# Comparing minibinder designs against a bacterial monooxygenase

A methionine, long, flexible and sulfur-bearing, sits on a helix of our target, a bacterial antibiotic biosynthesis monooxygenase, amid a mix of oily and charged side chains.

The target sequence is: MNVKIEIMKKYGLLATVKAKPGKESDVASFLKDAVELAKKEEKTITWYSFQIDENSFGIFDTFENEDGREAHLNGAIAEKLMANADTLLVEKPEIKKIDILASKE

The starting design is a helical minibinder of 83 residues: NNNYTPEELAEIRRLQRLIKQTHRALTEARFAKWDGIWERSKARGVDERVARAGQRAIEKALRTQRRLRRILRRLIRELRKYQ

Co-folded model of the target and the binder:
């Protein structure tokens, strides 16, 4: 066994959203600003927000275990996203639990 | 005691499986709550029967979460007996 104790990133979440026409900048700003909330989440190992195309965006984040993933889902980012979803998004966010198969640091 | 009998090992593994299953169920209840919030929001002022169904789904999900949290606390307490 490798004696280096590394944080295992076996658990992930992938969220995707589609902005309403005219709300693309608001969604981008929300996702940019959300990094400050993510930095406060002790159990969130990595957190990325990203833009796929003109109106499609997402978040990918990783956790060591289910407790960390649960804490994130109960956290401020998820709360704020859902509170603003009907104003900003054409459809409800799609959120998928990810089993991470491999990673490279 | 640092050594576990075969029976104790089986119970430890059983508790660990149940804890994992309970966490999964909590996540599902959270998604059900969020689906209800979305449904209520889209139907409010348009179709009040659908909005009320969304509200009932939210309330059901919250009850499920409370029940699952009680189960989870009990399972964690039982597992701690082996530490």
């Amino acid at each position: 066994m490798n004696v280096k104790i590394e944080i295992m990133k076996k658990y992930g979440l992938l969220a995707t959203v589609k902005a309403k026409p005219g709300k693309e900048s608001d969604v981008a700003s929300f996702l940019k600003d959300a990094v400050e909330l993510a930095k406060k989440e002790e159990k969130t190992i990595t957190w990325y927000s990203f833009q796929i195309d003109e109106n499609s965006f997402g978040i990918f984040d990783t956790f060591e275990n289910e407790d960390g993933r649960e804490a994130h889902l109960n956290g401020a980012i998820a709360e704020k996203l859902m509170a603003n979803a009907d104003t900003l998004l054409v459809e409800k966010p799609e959120i998928k639990k990810i089993d991470i198969l491999a990673s490279k640091e | 005691n640092n050594n576990y009998t075969p029976e104790e090992l089986a119970e430890i593994r059983r508790l660990q499986r149940l804890i994992k299953q309970t966490h999964r169920a909590l996540t599902e209840a959270r998604f059900a709550k969020w689906d209800g919030i979305w449904e209520r929001s889209k139907a409010r002022g348009v179709d009040e029967r659908v909005a009320r169904a969304g509200q009932r789904a939210i309330e059901k999900a919250l009850r499920t979460q409370r029940r699952l949290r009680r189960i989870l606390r009990r399972l964690i307490r039982e597992l701690r007996k082996y530490q």

The structures here are computed rather than measured, so read every effect on binding as a prediction. Each design is made from the best one so far, called the reference, and compared with it.

1. What happens with L26E/D35P, both in the binder's first helix? The design ranks worse than the start. Neither version settles reliably on the target, so contacts cannot explain this, though proline generally disrupts helices.

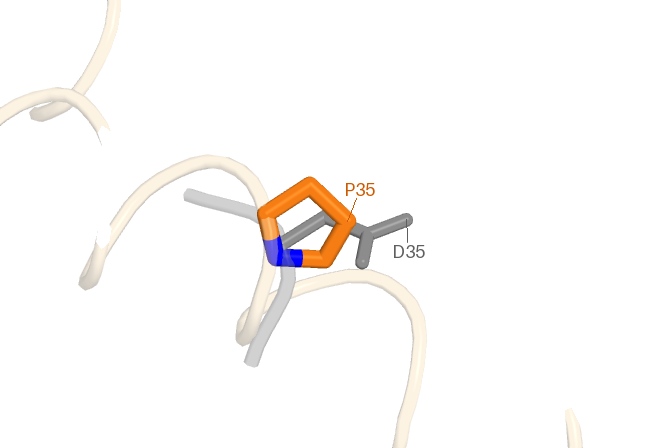
D35P is shown with the old binder laid onto the new pose; close-ups color the old side chain gray, the new one orange and target residues blue, though none is near enough to draw here. Throughout, dashed lines are the polar contacts of just the one model drawn; the description keeps to bonds found in a majority of the models.

2. How does D35I/W38Y fare in the same helix? It is predicted to bind more weakly. An acid becomes hydrophobic and a large ring shrinks, but without a dependable pose the cause stays open.

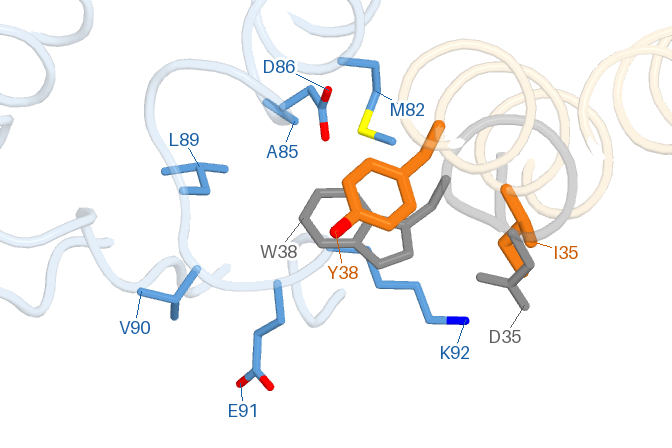
W38Y and D35I appear with target M82, A85, D86 and L89 through K92.

3. What if W38Y has a different first-helix partner, as in H23R/W38Y? Predicted binding is reduced. Arginine adds positive charge, but the binder's placement remains too uncertain to say what either side chain meets.

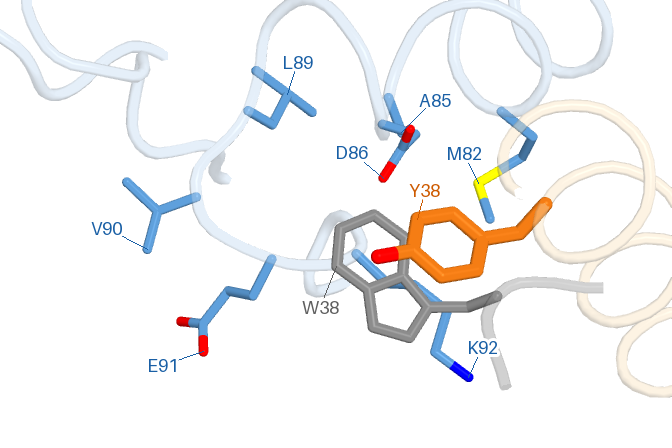
W38Y is drawn near target M82, D86, E91 and K92.

4. Does R24M/T27Y, in the first helix, change the picture? It ranks about the same, so the start remains the reference. Contacts can be read in this model: binder Y27 lies against target L73 and K97, while M24 finds no consistent partner. A more definite pose need not bring a better rank.

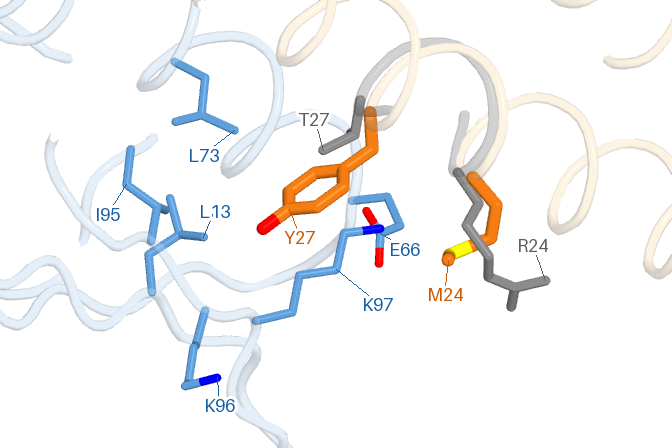
T27Y and R24M are shown with target residues including E66, L73, I95 and K97.

5. What follows when F31S/W38Q makes two first-helix aromatics polar? The design comes out behind in the prediction. Losing hydrophobic surface is a plausible cause, but there is no trustworthy pose to check it against.

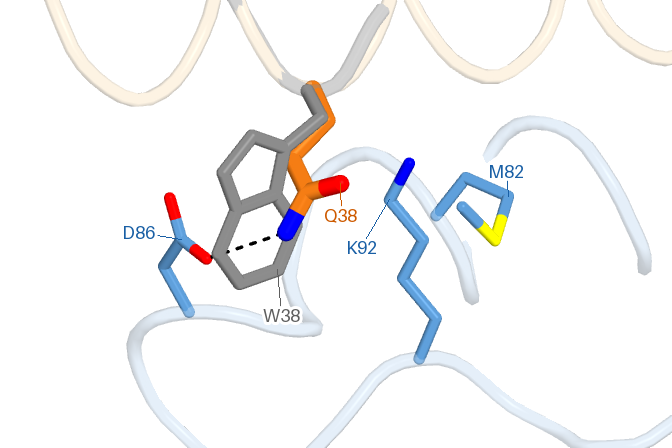
W38Q appears with target M82, D86 and K92, with the old binder laid onto the new pose.

6. What about R24Y/R69L, which takes an arginine from each of the first two helices? Predicted binding is essentially unchanged, and neither mutation is kept. Where the binder sits is unresolved both before and after.

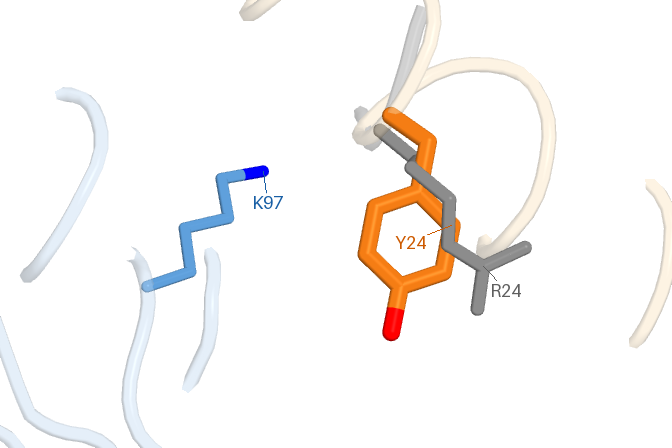
R24Y is shown beside target K97.

7. How does the first-helix pair H23F/R30T compare? It is predicted to bind far better and becomes the reference. The binder now has a defined pose: its F23 rests against target E66 and D67, while its T30 hydrogen-bonds to target E70 and touches L73. The ring may cover the carbon portions of the acids, and short threonine may let the helices approach closely, but either mutation could account for the gain.

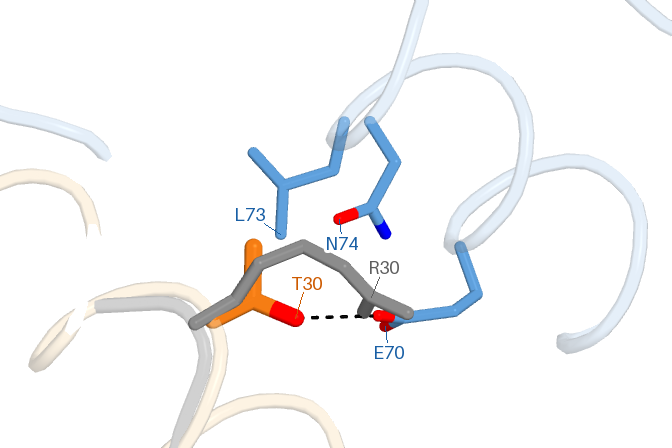
R30T is drawn with target E70, L73 and N74.

8. What does F23I/K33L do in the first helix? It ranks worse than the new reference. Binder I23 still meets target E66 and D67, but L33 loses the hydrogen bond that K33 makes to target N74. That loss, or the missing ring, may outweigh a new salt bridge from binder R24 to target E66.

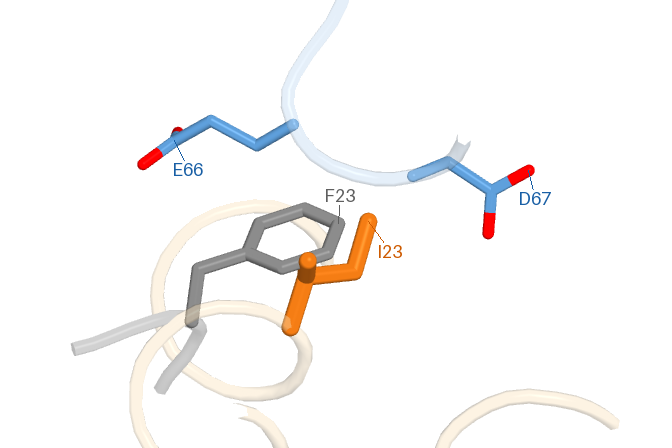
F23I appears alongside target E66 and D67.

9. Where does T30W/F31I, at adjacent positions, leave the design? Predicted binding is reduced. Binder W30 reaches target L73 and I95 and hydrogen-bonds to the L73 backbone, but gives up threonine's bond to E70. Binder I31 loses phenylalanine's hold on L73 and I95, and binder T27, K33 and W34 lose hydrogen bonds. Relocating the bulk seems to unsettle its neighbors.

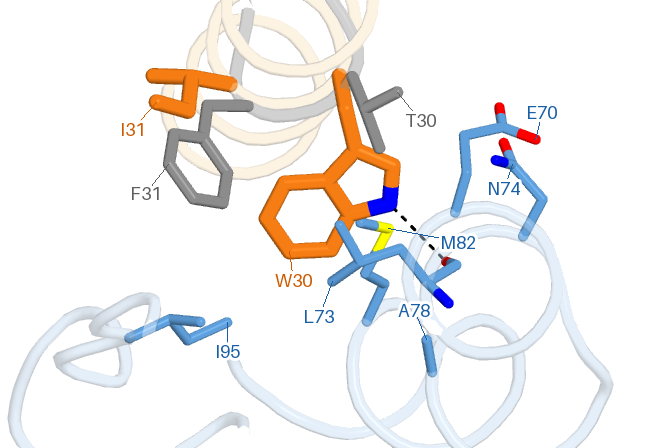
T30W and F31I are shown with target E70, L73, N74, A78, M82 and I95.

10. What is the effect of W38Q/Q65H, in the first and second helices? The design is predicted to bind far more weakly. Binder W38 spans target A85 and D86 on a helix and E91 and K92 on a loop, whereas Q38 only hydrogen-bonds to D86. Binder position 65 switches its hydrogen bond from target N74 to E70. Losing the broad ring is the likelier cause, though it is not isolated.

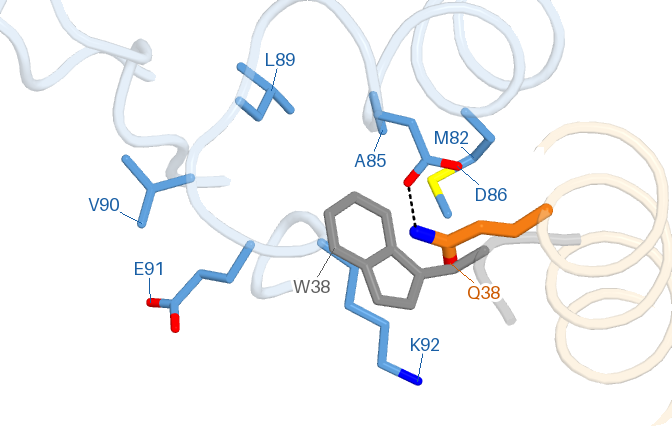
W38Q is drawn among target M82, A85, D86 and L89 through K92.

11. How does W34F/S41D, in the first helix, turn out? It ranks better, and both mutations pass into the reference. Binder W34 hydrogen-bonds to the target's L73 backbone and touches A78, E79 and M82; F34 instead nestles against L73, M82 and I95. A purely hydrocarbon ring plausibly suits that oily patch. Binder position 41 touches target D86 before and after, and its share of the gain is unknown.

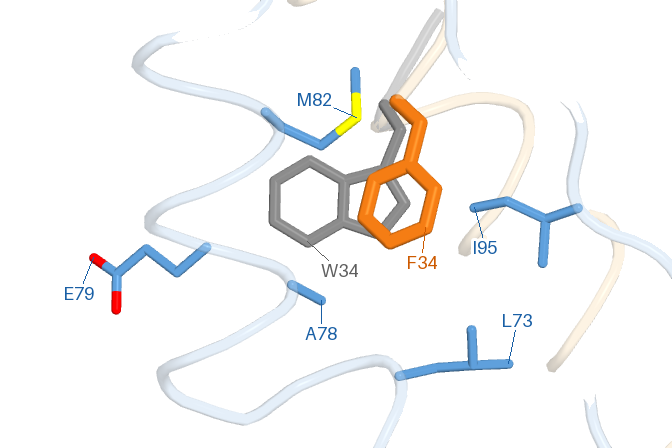
W34F appears with target L73, A78, E79, M82 and I95.

12. What happens when R24D/D41N rearranges charge along that helix? Predicted binding is improved, making this the reference. Binder R24 only grazes the likewise positive target K97, whereas D24 forms a salt bridge with it, despite lying near negative E66. Binder N41 keeps the contact with target D86 without setting acid against acid. Either change could help.

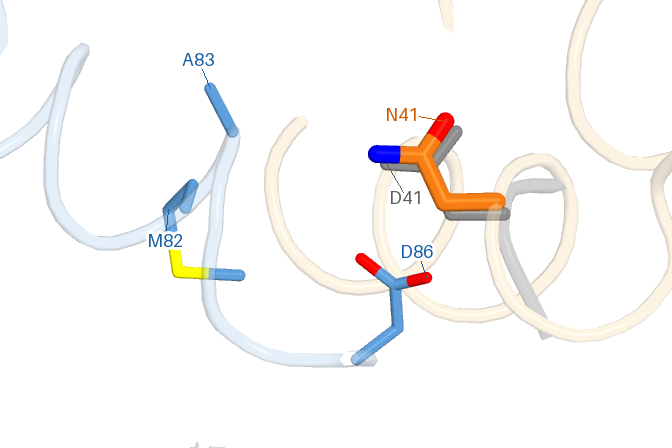
D41N is shown with target M82, A83 and D86.

13. Does L26I/Q65K make a difference? It ranks about level with the reference and is not kept. Binder I26 leans on target E70 as leucine does. Binder K65 retains the hydrogen bond to target N74 and adds a salt bridge to E70, but K33 loses its own bond to N74, perhaps canceling the benefit.

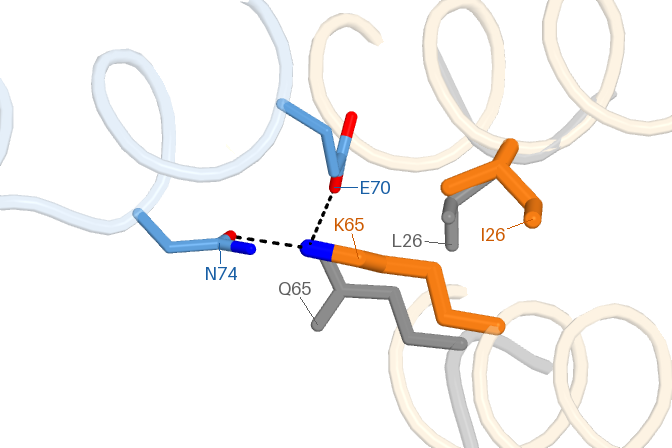
Q65K and L26I are drawn with target E70 and N74.

14. What comes of F23Y/D35N? Predicted binding hardly moves, and the reference stands. Binder Y23 covers target E66 and D67 just as phenylalanine does, while N35 replaces a salt bridge to target K92 with a hydrogen bond. Keeping the same partners may explain the tolerance.

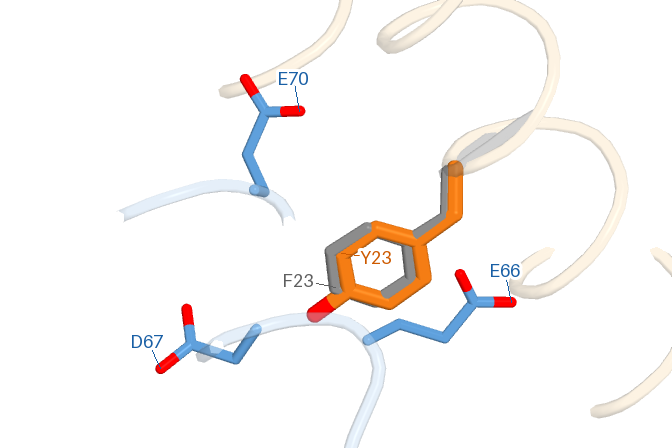
F23Y appears near target E66, D67 and E70.

15. How does the binder respond to L26G/N41Y? It comes out far behind in the prediction. In the reference, binder L26 touches target E70 and N41 touches target D86; the variant cannot be placed with confidence. Glycine removes a side chain and tends to loosen helices, which may contribute alongside the bulky tyrosine.

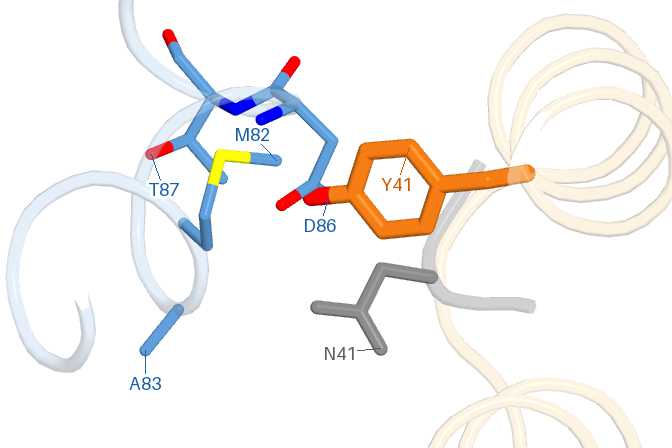
N41Y is shown with target M82, A83, D86 and T87, with the variant laid onto the earlier design's pose.

16. What if that tyrosine comes with a change next door, as in N41Y/K42R? This design ranks worse. Binder Y41 contacts target A83 instead of D86, R42 settles against D86 where lysine only brushes it, and D35 no longer packs against target K92. Both designs with Y41 fall behind, suggesting that a large ring fits poorly here.

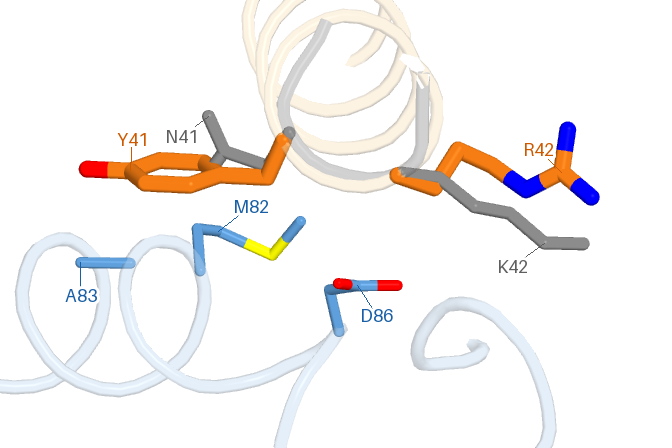
N41Y and K42R are drawn with target M82, A83 and D86.

17. What does K20A/R69Y change? Predicted binding stays about the same, and so the reference is retained. Binder position 20, in the first helix, scarcely reaches target E66 either way. In the second helix, Y69 gives up arginine's salt bridge to target E70 and hydrogen bond to N74. A hydrogen bond gained between binder T27 and target E70 may compensate.

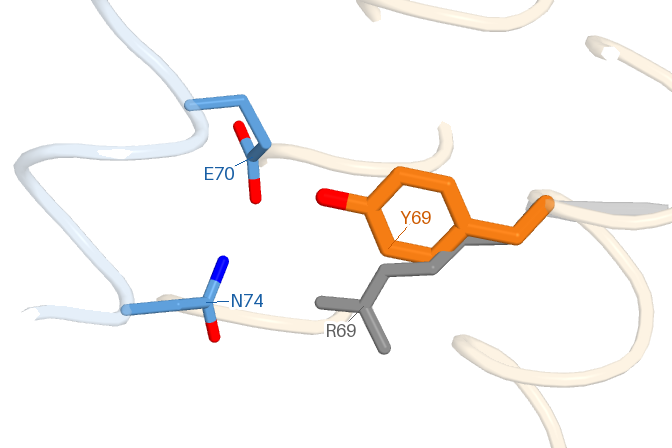
R69Y appears beside target E70 and N74.

18. Where does F23H/F31Q place the design? It is predicted to bind more weakly. Binder H23 keeps target E66 but loses D67, and Q31 merely skims target I95, where phenylalanine covers both L73 and I95. The more polar side chains probably sacrifice useful packing, though their effects cannot be separated.

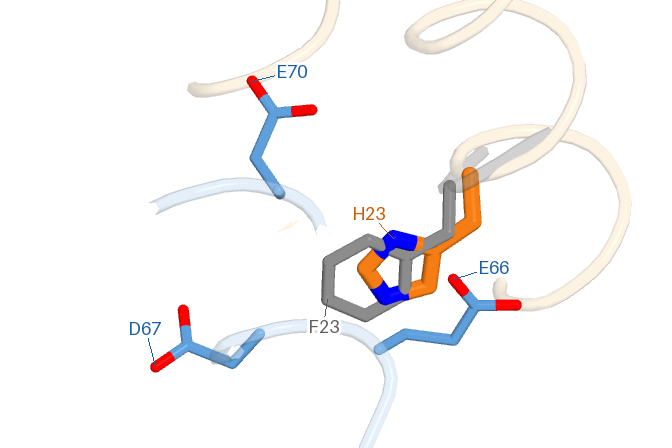
F23H is shown with target E66, D67 and E70.

19. How does F34M/D35T compare? It ranks about the same and is not carried forward. Binder M34 holds target L73, M82 and I95 but not A78, and T35 hydrogen-bonds to target K92 in place of the salt bridge. A flexible hydrophobic side chain apparently can stand in for the ring.

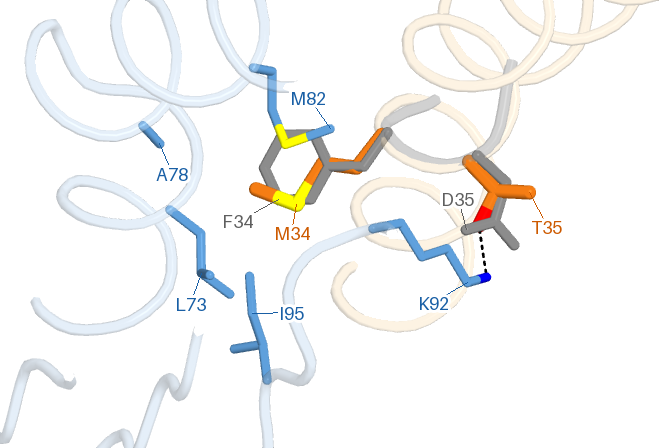
F34M and D35T are drawn with target L73, A78, M82, K92 and I95.

The best overall is design 12, which carries H23F/R24D/R30T/W34F/S41N relative to the start. It ranks far better than the start and has a confidently predicted interface.

Its sequence is: NNNYTPEELAEIRRLQRLIKQTFDALTEATFAKFDGIWERNKARGVDERVARAGQRAIEKALRTQRRLRRILRRLIRELRKYQ

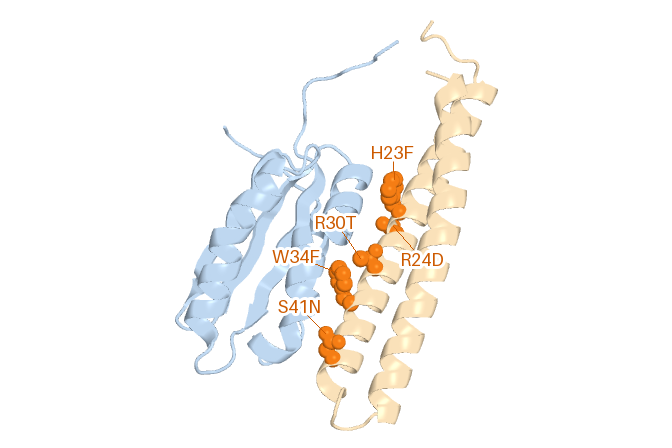
The whole final complex shows the target in pale blue and the binder in pale orange, with side chains that differ from the start as orange spheres.

What does this target want from a binder? The predictions favor a first helix with a hydrophobic center: F31 against target L73 and I95, phenylalanine or methionine at 34 against target L73, M82 and I95, and W38 across target A85, D86, E91 and K92. Toward the other end, they favor phenylalanine or tyrosine at binder position 23, over target E66 and D67, and a small hydrogen-bonding threonine at 30, facing target E70.

Around this center, the favored binder has D24 opposite target K97, K33 reaching target N74, a polar side chain at 35 for target K92, and a compact, neutral N41 beside target D86. Its second-helix positions 65 and 69 add polar contacts to target E70 and N74 and tolerate some substitution.

Because the mutations come in pairs, these preferences are inferences. With that caution, the predictions argue against shrinking binder W38, removing the ring at 31, putting bulk at 30 or 41, and placing glycine or proline within the contacting helix.